The target is a PilZ domain-containing protein from unclassified Candidatus Rokubacteria.

Target sequence: MEEKRKHPRARVYWDVTVWKVSVEDETGTQWDGETVDLSPGGVKVRFAGTLEPGTQVTLIFAPPDGGPIISARASVVRRDARGHSFAFAALSYADYVRLQKMVKART

Starting nanobody, numbered sequentially along the chain: QVQLVESGGGLVQPGGSLRLSCAASRSLSSFILVGWYRQAPGKERESVASHLSGGKIIYADSVKGRFTISRDNAKNTVYLQMNSLKPEDTAVYYCTTLGKLSGEWSWGQGTQVTVSS

Predicted structure:
């Protein structure tokens, strides 16, 4: 008897804006992208930019149903052919709960 | 640091219209996002409409087709045109922005919209 996964990984296609933050420049570069893989601890995003590991950004998640916008500070972990992997640096508990609900709702 | 001043709220009958305005103390190019949230008595604050700096616009499902967000960059002003108003649209409406450099949200003082016979 095989134990079933309780929380299978889900592909989520949210609109996401990647924003590179610069403390010395008000004109930050912005891209629109889409999620490839999302969890409360991190996200992979496909977009037209190229960012080095360690780069800090603000990610904006706009749920398709028009729910609350989630703003998260994150850093680039790596890049591969499918996109950039980001680790969330700061994510409020309220936003974490909202992300969990969004992931669950897609099962 | 960022000052946001809402105006245009008031009392209106069901089916009526209102236009909210939000004057920002900085260029709208300073923001990743400008938008409108609302809070009804006894309810949590909810997103109404958001205008991202790349041109993308997102509406709550409950207002799609009735509300329109727009912006006038020359006047540093964000608008919410509200048509076909319903009693359930009654709330305090807040202008909000997300700063490009700070990554922080800013909020106006709110303007009351009341839809009642």
């Amino acid at each position: 008897m095989e134990e079933k996964r309780k929380h299978p990984r889900a592909r989520v296609y949210w609109d996401v804006t990647v924003w590179k933050v610069s403390v010395e420049d008000e004109t930050g570069t912005q891209w629109d992208g889409e999620t490839v893989d999302l969890s409360p601890g991190g996200v992979k995003v496909r977009f037209a930019g190229t960012l080095e590991p360690g780069t800090q950004v603000t990610l904006i998640f706009a749920p398709p149903d028009g729910g609350p916008i989630i703003s998260a500070r994150a850093s680039v972990v790596r890049r591969d052919a499918r996109g950039h992997s980001f680790a969330f640096a700061a994510l409020s508990y309220a936003d974490y709960v909202r992300l969990q609900k969004m992931v669950k709702a897609r099962t | 640091q960022v000052q946001l001043v809402e105006s245009g709220g008031g009392l209106v009958q069901p089916g009526g219209s209102l236009r909210l305005s939000c004057a920002a103390s900085r260029s709208l190019s300073s923001f990743i996002l400008v938008g409108w949230y609302r809070q009804a008595p006894g309810k949590e604050r909810e997103s109404v409409a958001s205008h991202l700096s790349g041109g993308k616009i997102i509406y709550a499902d409950s207002v799609k087709g009735r509300f329109t967000i727009s912006r006038d960059n020359a006047k540093n002003t964000v608008y919410l045109q509200m048509n076909s108003l319903k009693p359930e649209d009654t709330a305090v409406y807040y202008c909000t922005t997300l700063g490009k450099l700070s990554g922080e949200w800013s909020w106006g003082q709110g303007t009351q919209v009341t839809v009642s016979s």

All structures and effects on binding described here come from computation rather than measurement.

## Step 1: I32K+L101G

With I32K+L101G, predicted binding suffers badly. In the starting binder, Ile32 of CDR1 rests against the target's Trp19, Thr58 and Ile60, and Leu101 of CDR3 lies against target Glu26. The double mutant cannot be placed reliably on the target. A charge on a largely nonpolar patch could be responsible, as could a more flexible CDR3, and the two effects are not separated. The starting design remains the incumbent, the best design so far.

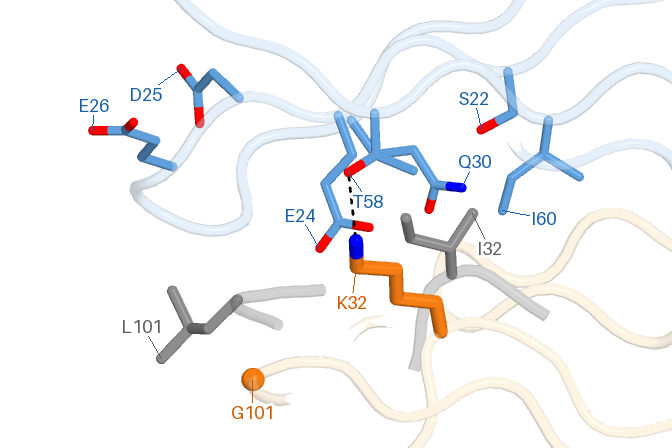
I32K+L101G near target Glu26, Thr58 and Ile60, with old side chains in gray, new ones in orange and target residues in blue. The close-ups each come from a single predicted structure, whose polar contacts are dashed; some don't hold up in repeat predictions, and the text doesn't count them.

## Step 2: L52I+L98V

Modelling L52I+L98V suggests better binding to the target. In CDR2, Ile52 keeps the contact that leucine made with target Thr17. In CDR3, Leu98 leaned on target Ile60, whereas the shorter Val98 meets Ser71. Backbone hydrogen bonds also appear from binder Ser53 to target Gln30 and from binder Gly103 to target Ser71. The β-branched side chains may seat the loops better, though neither can be credited alone. Both mutations are carried forward.

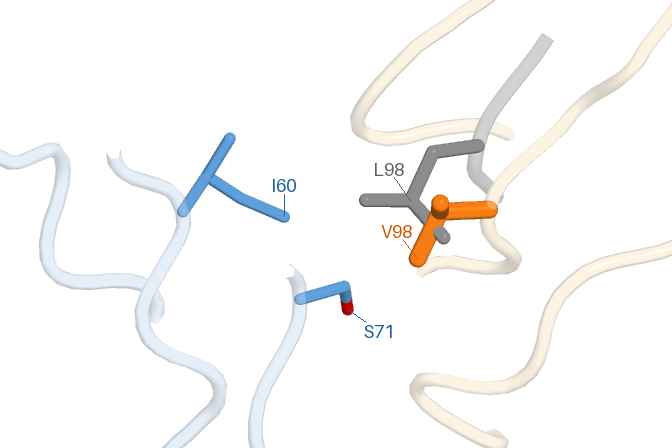
L98V beside target Ile60 and Ser71.

## Step 3: S50L

With S50L in place, the binder is predicted to underperform the incumbent. Ser50 in CDR2 only grazes target Ile69, and leucine packs against it. Meanwhile, binder Leu33, Ile52 and Ile58 lose their contacts with target Ile69, Thr17 and Ala62, respectively. The added bulk seems to displace its neighbors, and Ser50 is kept.

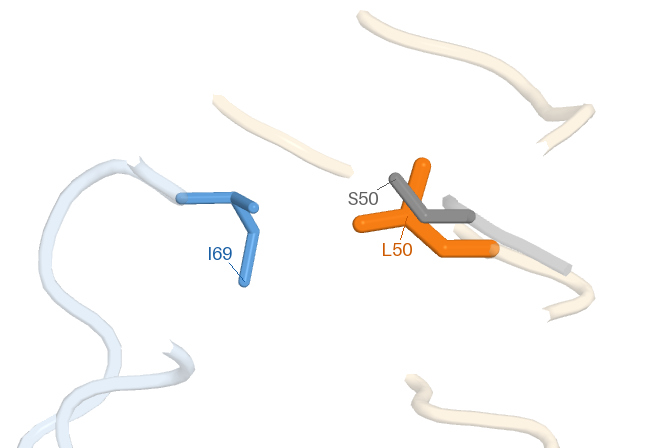
S50L beside target Ile69.

## Step 4: S53Y

Against the target, the S53Y variant performs worse than the incumbent in the model. Ser53 in CDR2 hydrogen-bonds to target Gln30 through both its backbone and its hydroxyl. Tyrosine retains only the backbone bond and lays its ring against target Trp19. The ring may be too large for this site, although the contacts do not establish the cause. The mutation is dropped.

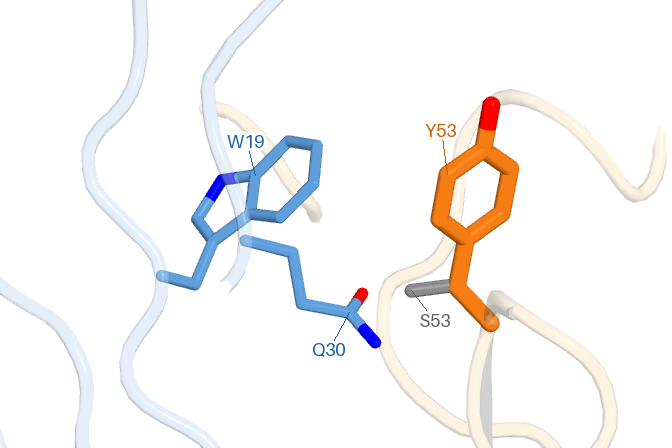
S53Y with target Trp19 and Gln30.

## Step 5: S30N+S102G

After S30N+S102G, affinity for the target will probably stay put. Binder Ser30 in CDR1 donates a hydrogen bond to target Glu26, while asparagine merely brushes Asp25. In CDR3, Ser102 has only a glancing contact with target Arg73, and glycine is similarly loose beside Thr58 and Arg73. Neither serine appears essential, but the incumbent stands.

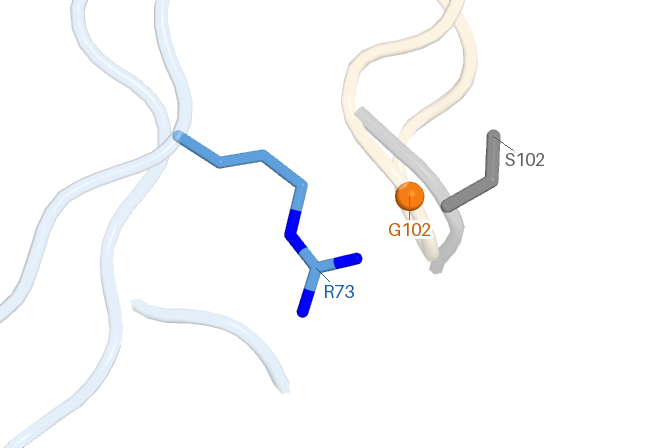
S102G near target Arg73.

## Step 6: G54S

For G54S, computed binding suffers. Gly54 in CDR2 makes only faint contact with target Gln30, and serine comes just within reach of Gln30 and Asp32 without forming a hydrogen bond. These small differences do not explain the decline. Glycine is retained.

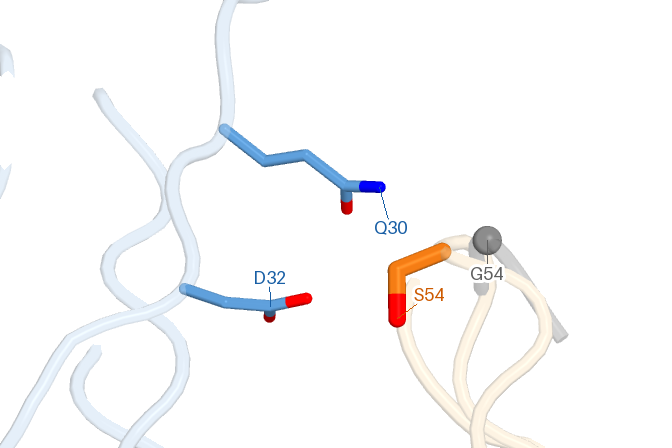
G54S near target Gln30 and Asp32.

## Step 7: I32F

Modelling I32F suggests much poorer binding. Phenylalanine at this CDR1 position touches target Trp19, Thr58 and Ile60, as isoleucine does, and extends to Thr17 and Gln30. Broader contact need not mean a better fit: the rigid ring probably crowds a site on the target's strands that suits a smaller aliphatic group. The incumbent is unchanged.

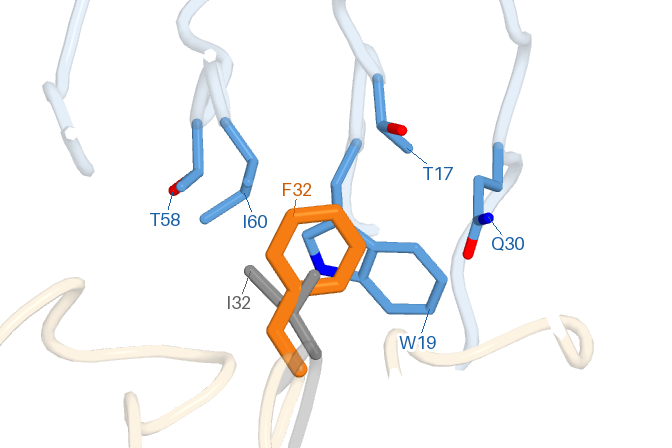
I32F among target Thr17, Trp19, Gln30, Thr58 and Ile60.

## Step 8: I52Y

With I52Y in place, the binder is predicted to fall far behind the incumbent. Tyrosine keeps the isoleucine's contact with target Thr17 and reaches Ile60, while binder Lys56 gains a hydrogen bond to target Thr17 and a salt bridge to target Asp32. However, binder Ser53 loses its backbone bond to target Gln30, and binder Leu33 and Ile58 come away from target Ile69 and Ala62. The ring apparently forces CDR2 into a poorer position, so Ile52 stays.

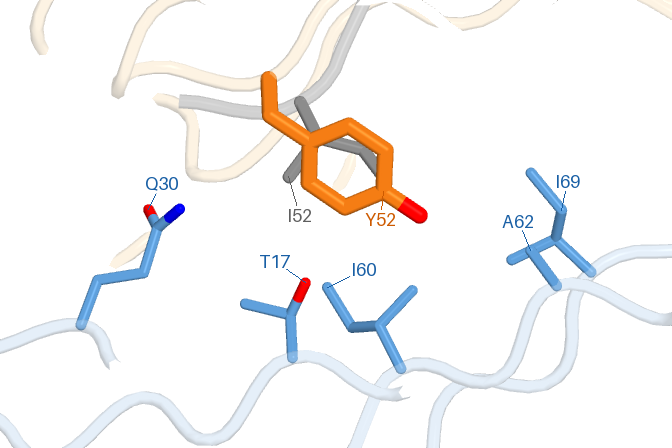
I52Y with target Thr17, Gln30, Ile60, Ala62 and Ile69.

## Step 9: V98Q

The V98Q variant performs far worse than the incumbent in the prediction. Glutamine replaces the valine's packing against target Ser71 with a hydrogen bond. Elsewhere, binder Leu33 and Ile52 lose their packing on target Ile69 and Thr17, and binder Ser53 trades its side-chain bond to target Gln30 for contact with Trp19. A long polar side chain in this part of CDR3 seems to unsettle the wider interface. Val98 is kept.

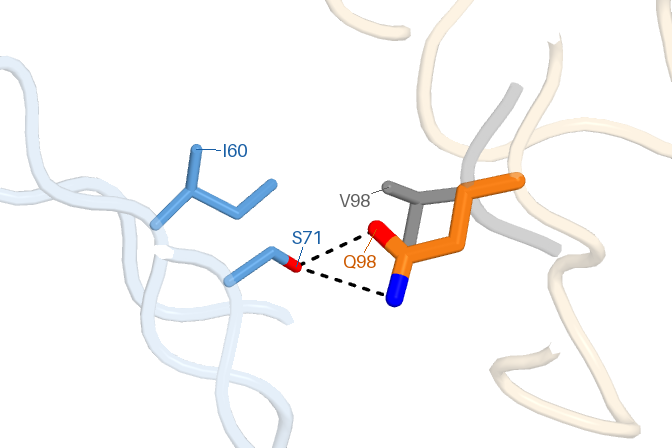
V98Q beside target Ile60 and Ser71.

## Step 10: L33V

With L33V, affinity is expected to stay about the same. Leu33 in CDR1 sits against target Ile69, whereas valine sits against Ile60, and binder Arg26 gains a salt bridge to target Glu26. One hydrophobic contact appears to substitute for the other. The mutation is not adopted.

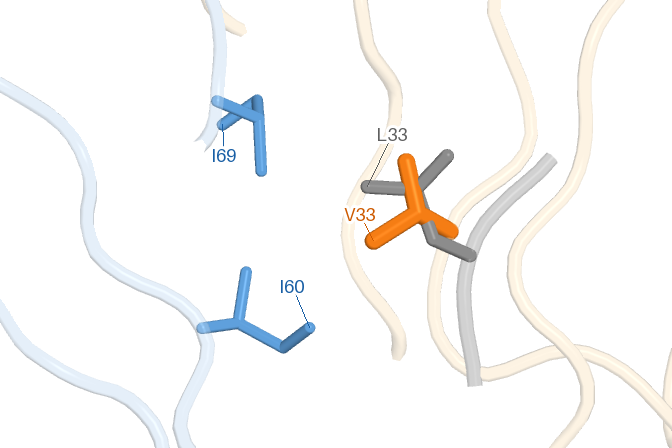
L33V with target Ile60 and Ile69.

## Step 11: I32Y

For I32Y, predicted binding suffers severely. Where isoleucine fits against target Trp19, Thr58 and Ile60, tyrosine yields no dependable model of the complex. Taken with step 7, this suggests that the site accommodates aromatic rings poorly, and the hydroxyl may add a cost of burial. The incumbent stands.

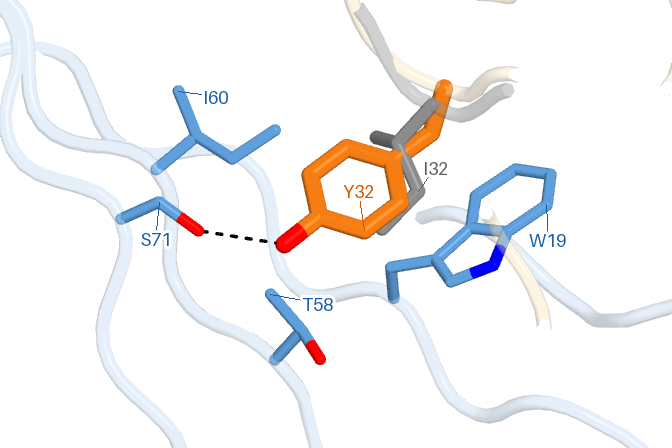
I32Y near target Trp19, Thr58, Ile60 and Ser71.

## Step 12: S53A+G54D

Modelling S53A+G54D suggests poorer binding. Ala53 loses the serine's hydrogen bonds to target Gln30 and touches Trp19 instead. Asp54 packs on Gln30 and bonds to it through the backbone, going beyond the glycine's faint contact, but brings its negative charge close to target Asp32. Binder Lys100 also loses a backbone bond to target Trp19. Charge repulsion is a plausible cause, although this pair does not isolate it. Neither mutation is kept.

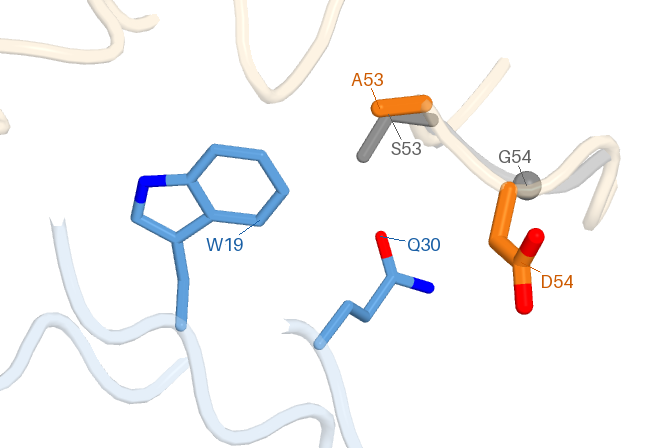
S53A+G54D with target Trp19 and Gln30.

## Step 13: I32L

With I32L in place, the binder is predicted to outperform the incumbent. Leucine engages the same target residues as isoleucine, namely Trp19, Thr58 and Ile60, while binder Leu33 and Ile58 lose their packing on target Ile69 and Ala62. The contacts alone therefore do not explain the gain. Leucine has the same size but branches farther from the backbone, which may fit the patch better without the bulk of a ring. I32L is carried forward.

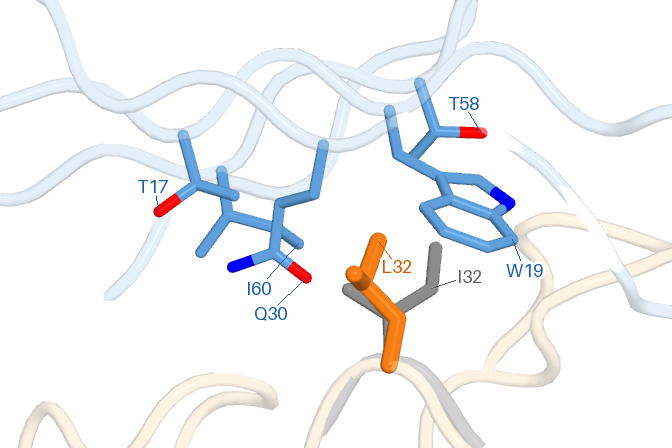
I32L against target Trp19, Thr58 and Ile60.

## Step 14: G54Q

Against the target, the G54Q variant is modelled as on par with the incumbent. Glutamine packs on target Gln30, which glycine only skims, and binder Lys56 forms a salt bridge with target Asp32. These additions bring no net gain, but they suggest that lack of room was not the difficulty with serine or aspartate here. Gly54 remains.

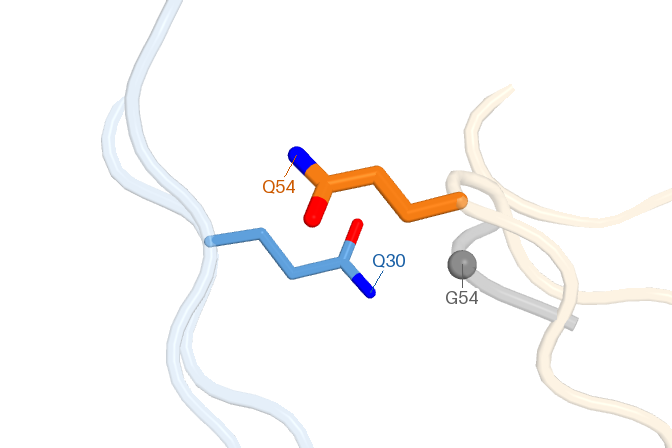
G54Q beside target Gln30.

## Step 15: L33K

After L33K, affinity will probably decrease sharply. Leu33 now has only light contact with target Ile60 and Ile69, yet lysine in its place leaves no credible bound arrangement. Since valine was tolerated, the likely problem is a charge placed between hydrophobic side chains. The mutation is discarded.

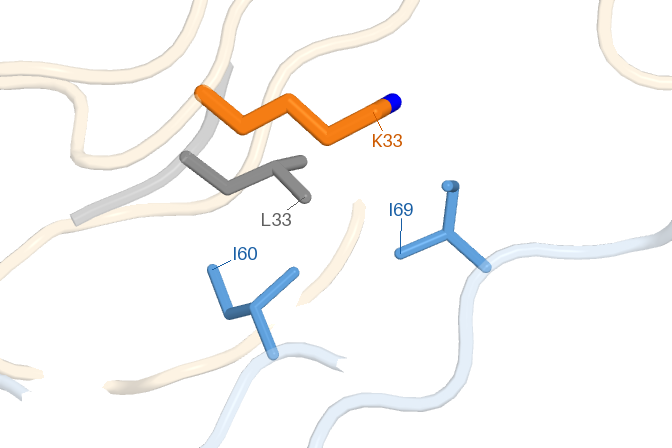
L33K near target Ile60 and Ile69.

## Step 16: L101N

With L101N, computed binding improves. Leu101 in CDR3 simply rests on target Glu26. Asparagine hydrogen-bonds to target Trp19, Asp25 and the backbone of Ser22, packs against Val21, and bonds through its own backbone to Arg73. In CDR1, Ser29 gains a hydrogen bond to target Glu26, and Ser30 and Leu33 settle against target Asp25 and Ile69. Binder Ile58 loses contact with target Ile69, and binder Lys100 loses its backbone bond to Trp19. A short amide, able to donate and accept hydrogen bonds, appears to suit this acidic target loop better than a hydrocarbon. L101N joins the incumbent.

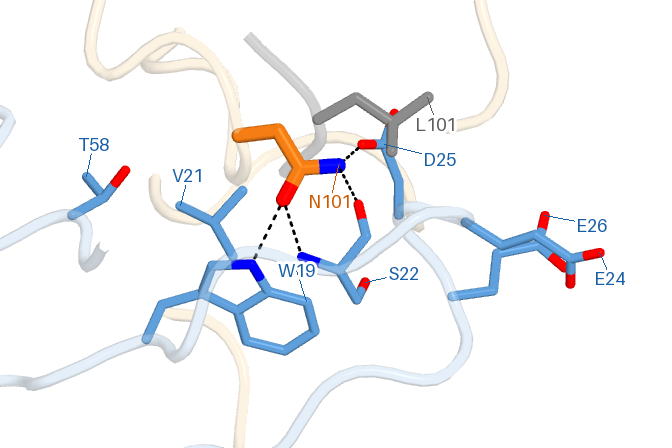
L101N with target Trp19, Val21, Ser22, Asp25 and Glu26.

## Step 17: G103S+W105V

Modelling G103S+W105V suggests far poorer binding. Ser103 exchanges the glycine's backbone bond to target Ser71 for a hydrogen bond to Thr58 and packing on Thr58 and Arg73. Trp105 covers target Ile69 and Ser71, whereas valine makes no lasting contact. Binder Leu33 gains contact with target Ile60, but binder Ser30 and Asn101 both lose their hold on Asp25. Either the missing indole or a reshaped CDR3 could account for the loss, and both mutations are dropped.

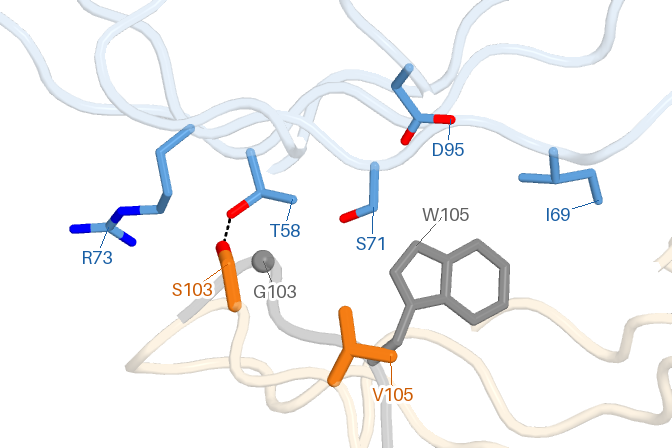
G103S+W105V with target Thr58, Ile69, Ser71 and Arg73.

## Step 18: S27D+S30G

With S27D+S30G in place, the binder is predicted to match the incumbent. In CDR1, Ser27 grazes target Glu26 and Ser30 leans on Asp25, and neither replacement keeps a persistent contact. As in step 5, this edge of the interface seems to contribute little. The incumbent is retained.

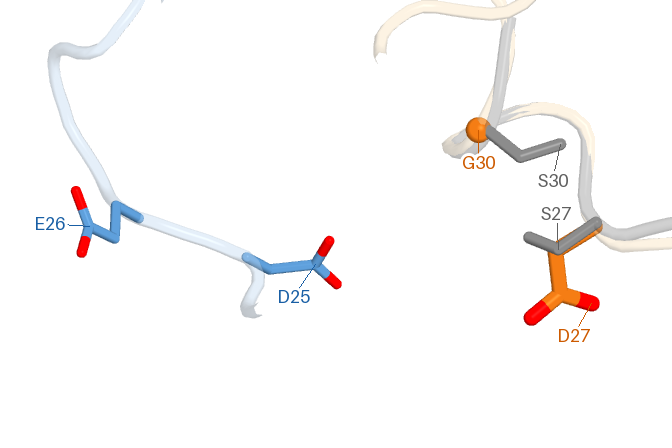
S27D+S30G near target Asp25 and Glu26.

## Step 19: S53A

The S53A variant performs on par with the incumbent in the model. Alanine loses the serine's side-chain bond to target Gln30 but preserves the backbone bond. The hydroxyl thus appears dispensable, which points to bulk as the problem in step 4 and to Asp54 in step 12, although those steps used an earlier incumbent. Ser53 is kept.

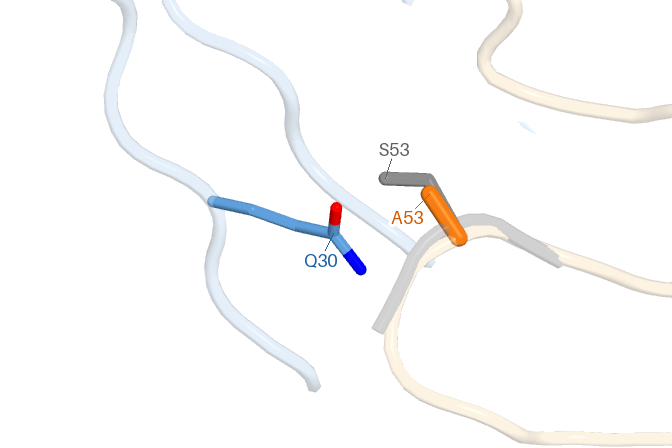
S53A beside target Gln30.

## The final design

The best design is the incumbent from step 16, carrying I32L+L52I+L98V+L101N. It is predicted to bind far better than the starting nanobody, with a confidently modelled interface.

Final sequence: QVQLVESGGGLVQPGGSLRLSCAASRSLSSFLLVGWYRQAPGKERESVASHISGGKIIYADSVKGRFTISRDNAKNTVYLQMNSLKPEDTAVYYCTTVGKNSGEWSWGQGTQVTVSS

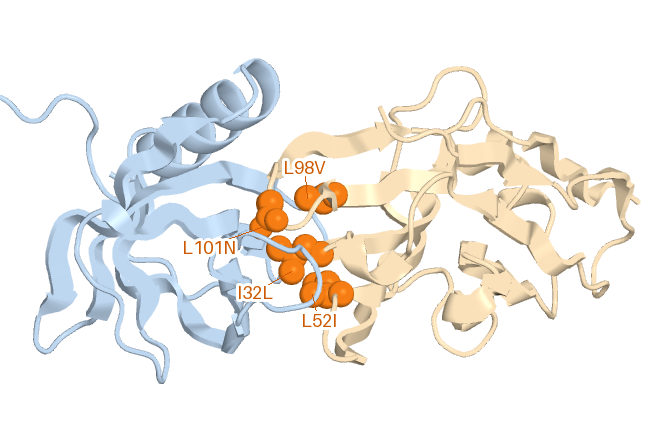
The whole final complex, with the target in pale blue, the binder in pale orange and side chains that differ from the start as orange spheres.

The predictions favor moderately sized aliphatic side chains against the target's strands. Binder position 32 does best as leucine, facing target Trp19, Thr58 and Ile60. Position 33 accepts leucine or valine near target Ile60 and Ile69. Ile52 against target Thr17 and Val98 against target Ile60 and Ser71 are favored as a pair.

Around this core, the models favor polar contacts. Binder Asn101 bonds to target Trp19, Arg73 and the loop bearing Ser22 and Asp25, while a small residue at position 53 offers its backbone to target Gln30. Binder Gly103 and Trp105, which engage target Ser71 and, for the tryptophan, Ile69, are best kept together. Binder positions 27, 30 and 102 appear tolerant.

The predictions disfavor aromatic rings at binder positions 32, 52 and 53, leucine at 50, lysine at 33 and glutamine at 98. At position 54 they disfavor serine and probably aspartate, which lies close to target Asp32. Added contacts tend to be unhelpful when they displace existing packing.